# A minibinder at the exposed tyrosine of NrdH-redoxin

A tyrosine stands out from a surface loop of this NrdH-redoxin from Gracilibacillus, with a valine beside it and a leucine on a nearby strand. The starting minibinder, 82 residues long, laid its third helix across this patch while its second helix ran alongside. All structures and binding effects here are computed estimates that only experiments could confirm.

Target sequence: MRKQHVIVYISDDCEACDHLVEFLRNHKVNFTLKNTSEDKVFLKELQQKNIYVTPAVLIGDSHKILGFDKEKLRRILGF

Starting binder: SEKELVRQFRQAGVSKDSAKENAKAAIRALREGSPESIAELALIAENLKELADMMEDKDSKQYKALRKIVRRLEKILEKLNQ

Predicted complex (target, then binder):
């Protein structure tokens, strides 16, 4: 089974971010967490990908998911 | 003003740092009118529109705030693209 690389960008004081992280952990998804409030370089990484909001989820090289989108996460990650 | 835009982004659920950067992008587009600044603002508006489209509760304060700032950004973009 191939493991997709999952990167999650969050910010402080973000209810949707908390719900997203909880959702992924409940489904036992391994992911790299990048908090834009802790390091502004992560905000620049998002902007280079034309993303201007958090939370955001990058899966492999092909999927960019804005916000906490349960439907897209289930479909792409196979739940 | 930039401060008012930051407040509107924050009301829509945009993070503190993103709200500041997105407000600065809007002011820069208005001041400079360059193709690069206009394109960046359009991407910000598209991002927020996608968030609004995915929301389940379209009567919430956050949804209404999100639609409000999207409409404001769309009006700015329309003016700049005349």
């Amino acid at each position: 089974m191939r493991k997709q690389h999952v990167i999650v960008y969050i910010s402080d004081d973000c209810e949707a971010c908390d719900h997203l992280v909880e959702f992924l952990r409940n489904h036992k998804v391994n992911f790299t967490l990048k908090n834009t409030s802790e390091d502004k370089v992560f905000l620049k990484e998002l902007q280079q990908k034309n993303i201007y909001v958090t939370p955001a989820v990058l899966i492999g090289d092909s999927h960019k998911i804005l916000g906490f989108d349960k439907e897209k996460l289930r479909r792409i990650l196979g739940f | 003003s930039e401060k008012e835009l930051v407040r509107q982004f924050r009301q829509a659920g945009v993070s503190k740092d993103s709200a500041k950067e997105n407000a600065k992008a809007a002011i820069r587009a208005l001041r400079e009118g360059s193709p690069e600044s206009i394109a960046e603002l359009a991407l910000i508006a598209e991002n927020l529109k996608e968030l609004a489209d995915m929301m389940e509760d379209k009567d919430s304060k956050q949804y209404k705030a999100l639609r409000k700032i999207v409409r404001r950004l769309e009006k700015i973009l329309e003016k700049l693209n005349q």

Each variant was made from, and compared with, the best design so far, called the reference. Edited residues always belong to the binder.

## Asp17→Tyr + Glu50→Lys + Met54→Gln

Asp17 grazed the target, Glu50 touched its Leu66 and paired with its Lys72, and Met54 lay across its Gly67, Phe68 and Asp69. Predicted affinity decreased sharply. Tyr17 reached target Leu43, but the salt bridge vanished, and Gln54 traded part of methionine's packing for a backbone hydrogen bond to target Leu66, possibly a poor exchange.

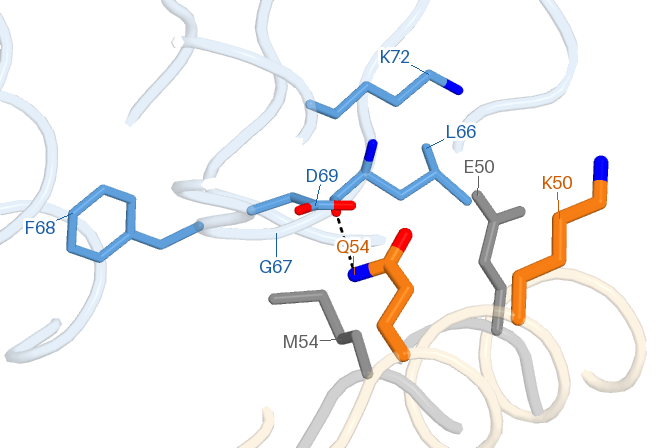
Met54→Gln and Glu50→Lys near target Leu66, Asp69 and Lys72, with old side chains gray, new ones orange and target residues blue. The close-ups each come from a single predicted structure, whose polar contacts are dashed; only those that persist from model to model count as bonds in the text.

## Asp17→His + Leu43→Ile + Asn47→Gln

Asp17 was peripheral, Leu43 rested on target Asn50 and Tyr52, and Asn47 hydrogen-bonded to their backbone. Predicted affinity was essentially unchanged. Gln47 kept those bonds and reached target Val53, Ile43 packed much as leucine had, and His17 met target Lys40. Hydrogen bonds lost from binder Ser15 and Asn22 may have offset the gains.

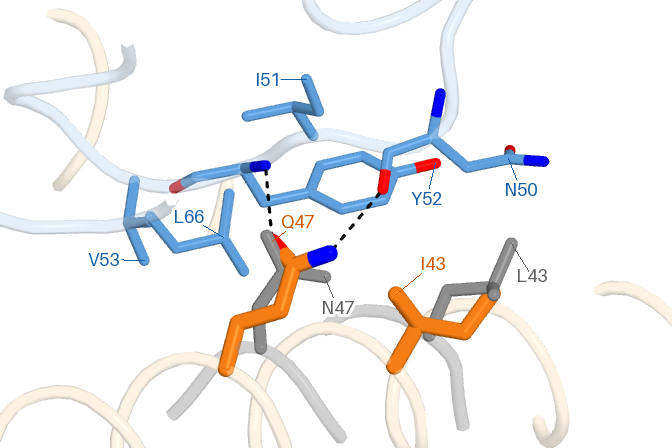
Asn47→Gln and Leu43→Ile beside target Asn50, Tyr52 and Val53.

## Ser15→Lys + Asp17→Asn + Glu21→Leu

Ser15 hydrogen-bonded to target Ser11, while Asp17 and Glu21 only brushed the surface. Predicted affinity fell steeply, and no reliable pose emerged. Lysine may have been too long for serine's place.

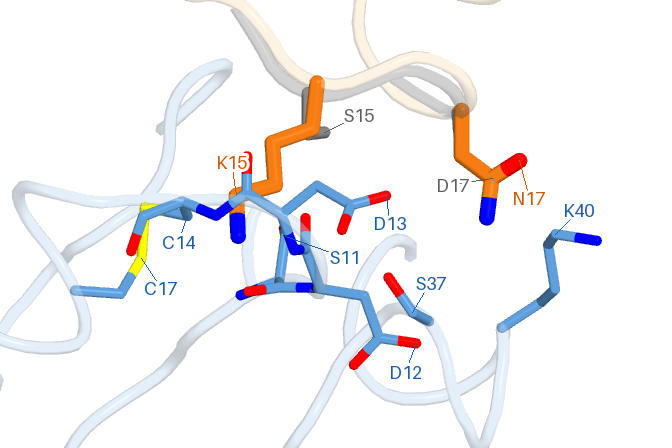
Asp17→Asn and Ser15→Lys, overlaid on the reference pose near target Ser11 and Ser37.

## Glu40→Asn + Leu43→Met + Asn47→Asp

All three original residues touched target Tyr52, and Asn47 also bonded to the loop's backbone. A large decrease in predicted affinity followed. Asn40 hydrogen-bonded to the tyrosine and Met43 kept its packing, but Asp47 lost the bond to target Asn50. Unlike an amide, a carboxylate cannot donate to a backbone carbonyl, which may explain the loss.

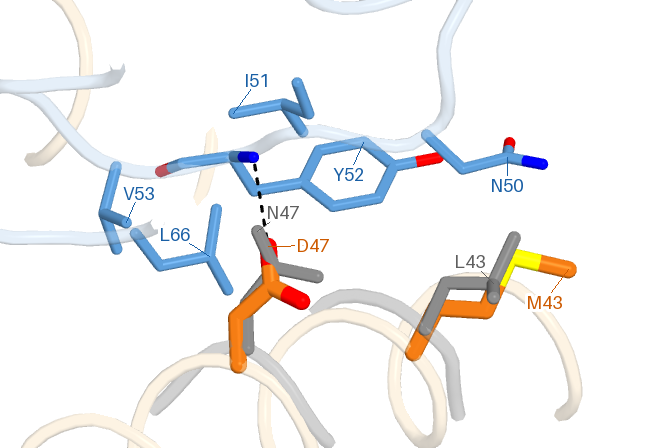
Asn47→Asp and Leu43→Met against target Asn50, Tyr52 and Leu66.

## Asp17→Asn + Leu43→Asp + Asn47→Gln

These edits replaced the lightly touching Asp17 and two residues lying against target Asn50 and Tyr52. Predicted affinity increased, and this variant became the reference. Asn17 bonded to the backbone of target Thr36 and touched Lys40 there, Asp43 stayed on the tyrosine, and Gln47 kept both backbone bonds while reaching target Val53. Gln47 had already appeared without a net gain, so the accompanying edits probably mattered.

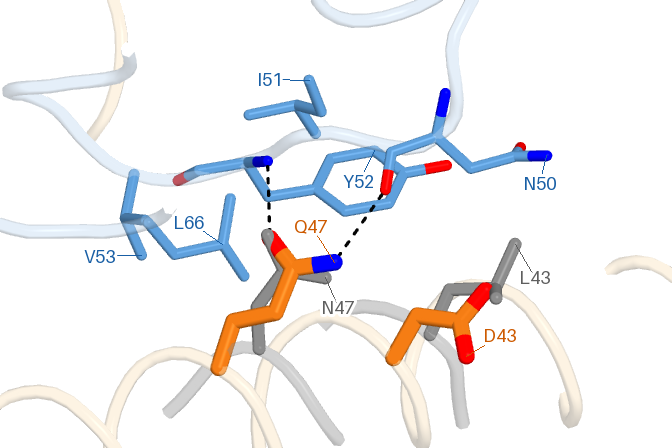
Asn47→Gln and Leu43→Asp beside target Asn50, Tyr52 and Val53.

## Glu21→Lys + Glu40→Asn + Gln47→Asp

Glu21 skimmed target Leu43 and Gln47, Glu40 leaned on target Tyr52, and the binder's Gln47 gripped the loop backbone. Predicted affinity decreased greatly, leaving the placement uncertain. Losing the amide at 47 was again a plausible cause, though Asn40 also recurred.

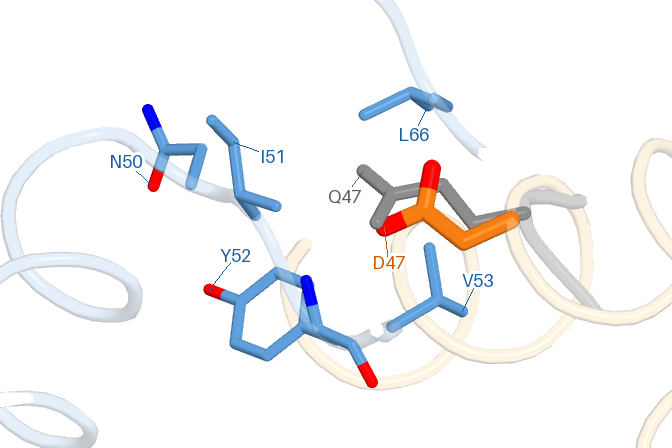
Gln47→Asp, overlaid on the reference pose at target Asn50 and Tyr52.

## Asn22→Ala + Leu48→Phe + Glu50→Asp

Leu48 contacted target Val53, whereas Asn22 and Glu50 hardly reached target Tyr52 and Leu66. The variant had much lower predicted affinity and no dependable pose. Those modest contacts did not explain so large an effect.

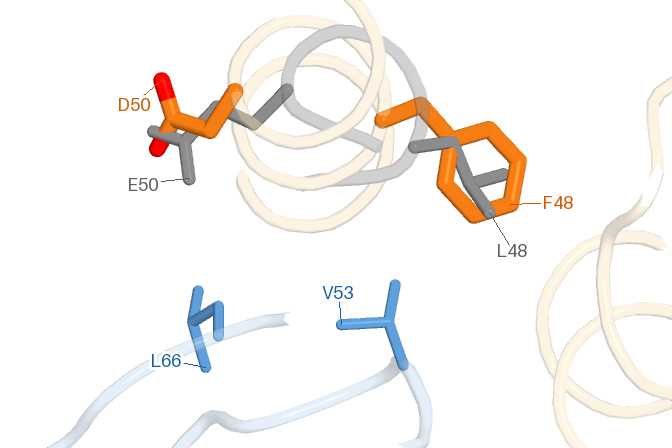
Leu48→Phe and Glu50→Asp near target Val53 and Leu66.

## Asn17→Asp + Met54→Glu + Glu74→Thr

Asn17 bonded to target Thr36, Met54 covered target Gly67 through Asp69, and Glu74 had no lasting contact. Predicted affinity dropped heavily. Asp17 lost the hydrogen bond, and Glu54 put negative charge beside target Asp69. Both probably hurt, despite a restored salt bridge between binder Glu50 and target Lys72.

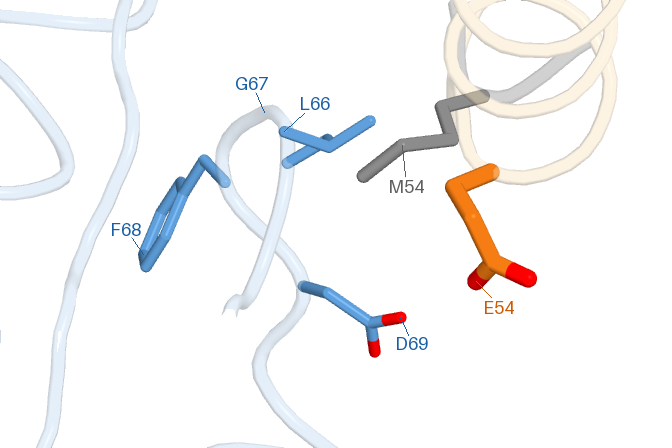
Met54→Glu beside target Gly67, Phe68 and Asp69.

## Glu21→Pro + Leu48→Glu + Leu51→Phe

Glu21 sat at the rim, and both leucines rested on target Val53. The decrease in predicted affinity was large, with no trustworthy pose. Proline could have disturbed the second helix, while a charge and a bulky ring may have fitted poorly against the valine.

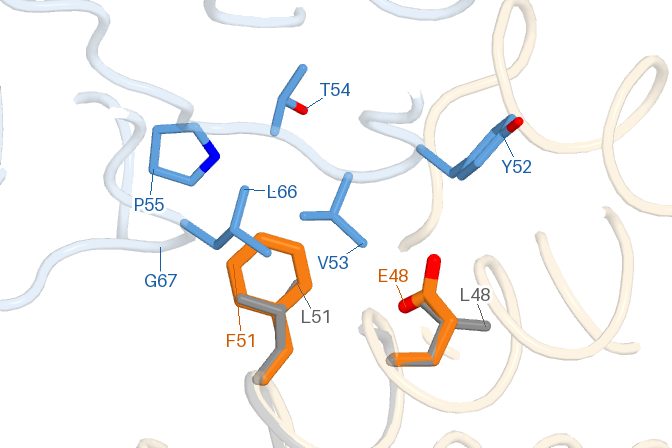
Leu51→Phe and Leu48→Glu, overlaid on the reference pose around target Val53 and Leu66.

## Asn22→Gln + Gln47→Asn + Leu51→His

Asn22 grazed target Tyr52, Gln47 held the loop backbone, and Leu51 touched target Val53. Predicted affinity decreased markedly. The binder shifted pose, with His51 taking over the backbone bonds to target Asn50 and Tyr52. Asparagine had served at 47 initially, so histidine seemed the likelier disturbance.

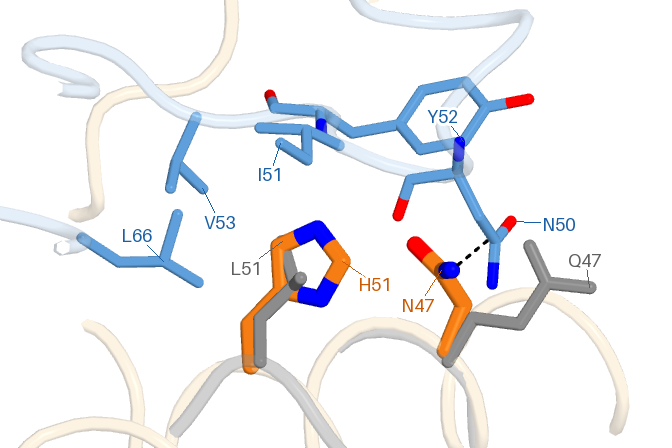
Leu51→His and Gln47→Asn, with the two binders superposed at target Asn50, Tyr52 and Val53.

## Glu21→Leu + Glu40→Arg + Ile44→Met

Glu21 lay lightly against target Leu43, while Glu40 and Ile44 flanked target Tyr52. Predicted affinity decreased. Leu21 packed on that leucine, Met44 kept the tyrosine contact, and Arg40 bonded to target Asn50 instead. Binder Asp43 also left the tyrosine and Asn17 lost its contacts, which probably outweighed the additions.

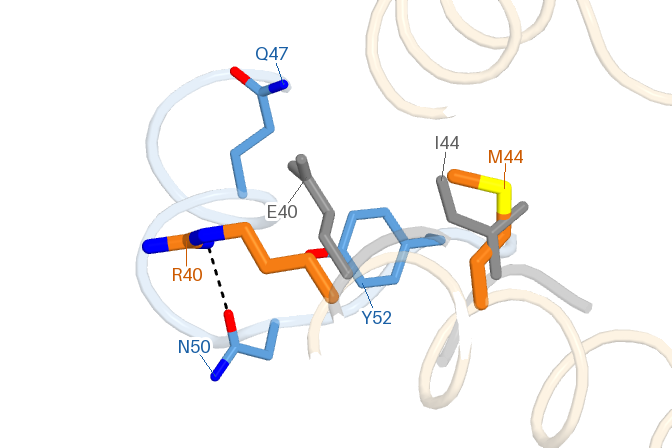
Glu40→Arg and Ile44→Met near target Gln47, Asn50 and Tyr52.

## Glu40→Asp + Ile44→Lys + Gln47→Glu

Glu40 and Ile44 pressed against target Tyr52, and Gln47 bonded to its backbone. Predicted affinity fell a long way, and the pose was unresolved. Glutamate preserved glutamine's shape but not its donor group, and lysine probably made a poorer neighbor for the ring.

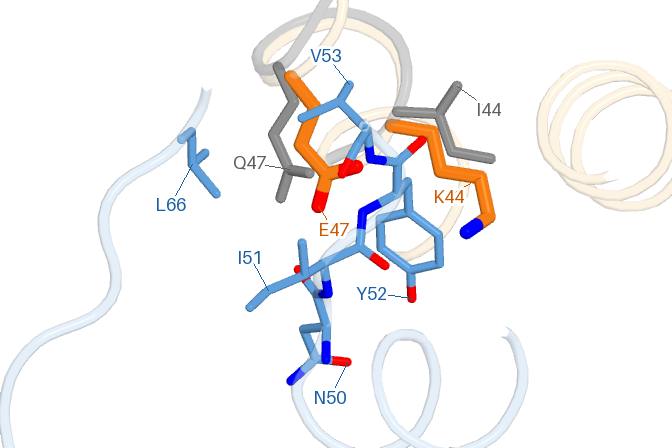
Gln47→Glu and Ile44→Lys, overlaid on the reference pose at target Asn50 and Tyr52.

## Asn17→Lys + Glu50→Asp + Leu51→Val

Asn17 contacted target Thr36 and Lys40, Glu50 skirted target Leu66, and Leu51 met target Val53. The result was far lower predicted affinity, without a convincing pose. Lys17 may have been repelled by the target's lysine, and Val51 may have been too short.

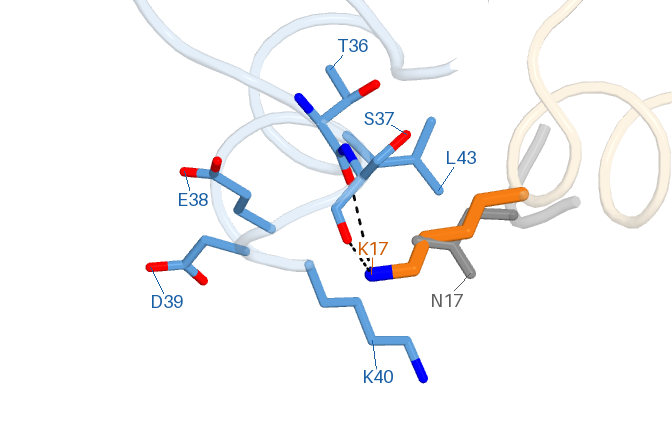
Asn17→Lys near target Thr36 and Lys40.

## Asn17→Asp + Glu40→Phe + Leu51→Gln

The outgoing residues touched target Thr36, Tyr52 and Val53, respectively. Predicted affinity decreased substantially, and the binder could not be placed reliably. Asp17 presumably forfeited its backbone bond again, while Gln51 offered a polar group to a hydrophobic partner.

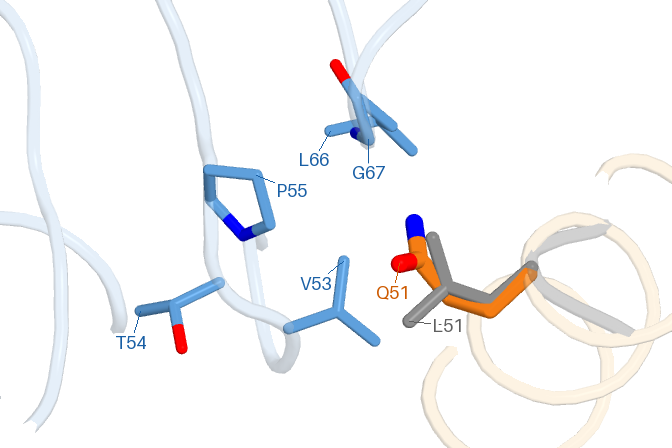
Leu51→Gln, overlaid on the reference pose near target Val53 and Leu66.

## Ile44→Asn + Leu48→Met + Glu50→Leu

Ile44 sat against target Tyr52, Leu48 against target Val53, and Glu50 just within reach of target Leu66. Predicted affinity plunged, with no clear binding arrangement. Losing isoleucine's nonpolar surface beside the ring was one plausible cause.

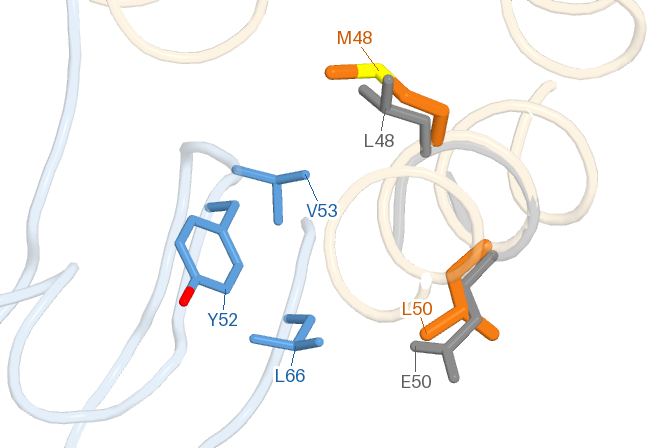
Glu50→Leu and Leu48→Met, overlaid on the reference pose near target Tyr52, Val53 and Leu66.

## Gln47→Leu + Leu48→Val + Met54→Gln

Gln47 bonded to the target's tyrosine loop, Leu48 touched its Val53, and Met54 spanned its Gly67 through Asp69. Predicted affinity was greatly reduced and the pose doubtful. A leucine side chain cannot hydrogen-bond, so the central polar attachment was presumably lost.

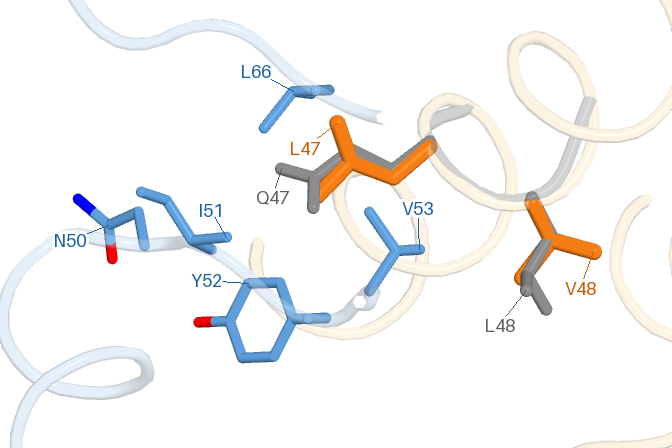
Gln47→Leu and Leu48→Val, overlaid on the reference pose at target Asn50, Tyr52 and Val53.

## Ser18→Ile + Glu40→Val + Glu78→Ala

Ser18 brushed target Leu43, Glu40 leaned on target Tyr52, and Glu78 made no persistent contact. Predicted affinity increased, making this the new reference. Ile18 packed against target Thr54, and Val40 kept the tyrosine contact without a charge. Binder Ser15 and Asn17 gained bonds to target Ser11, and Asn17 added one to target Thr36. A better-seated second helix probably helped, although no edit was isolated.

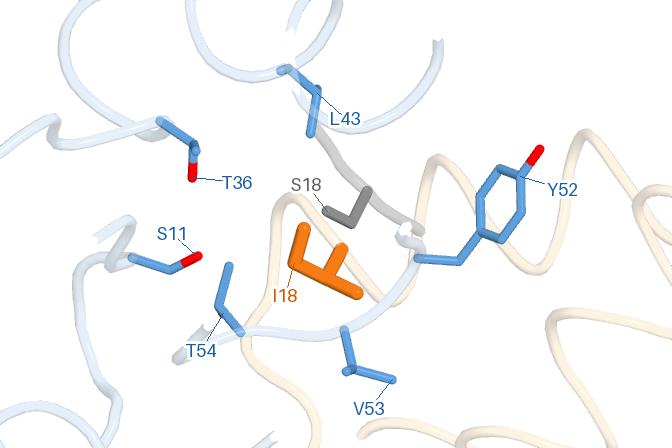
Ser18→Ile among target Leu43, Tyr52 and Thr54.

## Ser15→Thr + Ile18→Tyr + Met54→Gly

Ser15 bonded to target Ser11, Ile18 touched target Thr54, and Met54 rested on target Asp69. Predicted affinity decreased sharply. Thr15 kept its bond and Tyr18 spread widely over the target's tyrosine loop, but Gly54 lost contact. Glycine may also have weakened the helix; whatever the cause, broader contact at 18 did not compensate.

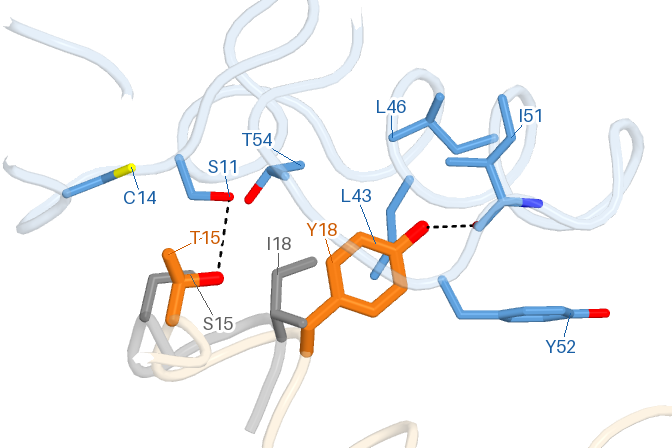
Ile18→Tyr and Ser15→Thr near target Ser11, Leu43, Tyr52 and Thr54.

## Asn22→Ser + Leu48→Phe + Glu50→Arg

Asn22 bonded to the backbone of target Tyr52, while Leu48 and Glu50 grazed target Val53 and Leu66. Predicted affinity held about level, and the reference stayed. Phe48 and Arg50 packed on those two residues, perhaps balancing the hydrogen bonds lost at binder positions 17, 21 and 22 and arginine's proximity to target Lys72. Neither Phe48 nor a positive charge at 50 was therefore always harmful.

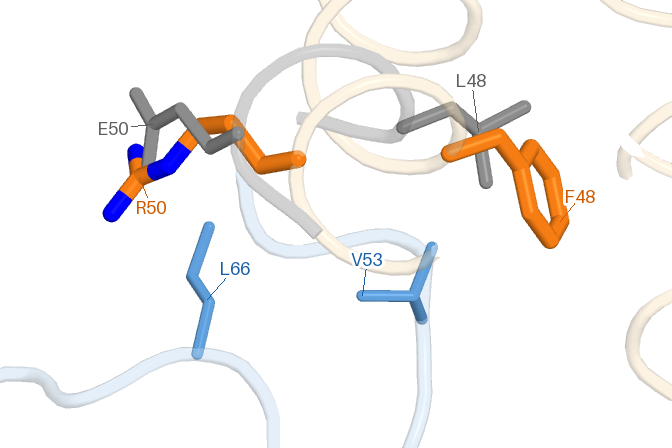
Glu50→Arg and Leu48→Phe beside target Val53 and Leu66.

## What the predictions favor

The best design carried Asp17→Asn + Ser18→Ile + Glu40→Val + Leu43→Asp + Asn47→Gln + Glu78→Ala. Its interface was confidently modelled, and its predicted affinity exceeded the starting binder's.

Final binder: SEKELVRQFRQAGVSKNIAKENAKAAIRALREGSPESIAVLADIAEQLKELADMMEDKDSKQYKALRKIVRRLEKILAKLNQ

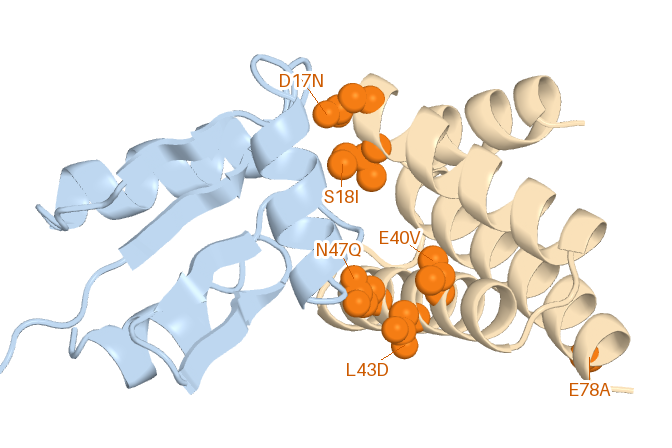
The final complex, with the target pale blue, the binder pale orange and side chains differing from the start as orange spheres.

The predictions favored an amide at binder position 47, bonded to the backbone of target Asn50 and Tyr52, with compact nonpolar side chains at 40 and 44 against the tyrosine ring. They also favored keeping leucine at 51 on target Val53 and methionine at 54 beside target Asp69. Positions 22, 43, 48 and 50 appeared more tolerant.

Along the second helix and its preceding loop, the preferred arrangement had small hydrogen-bonding residues at 15 and 17 facing target Ser11 and Thr36, isoleucine at 18 on target Thr54, and Glu21 bonded to target Gln47.

Because edits came in groups, individual preferences remain inferences. Still, the predictions argued against an acid or leucine at 47, polar residues at 44, and every replacement tried at 21, 51 and 54, particularly a negative charge beside target Asp69.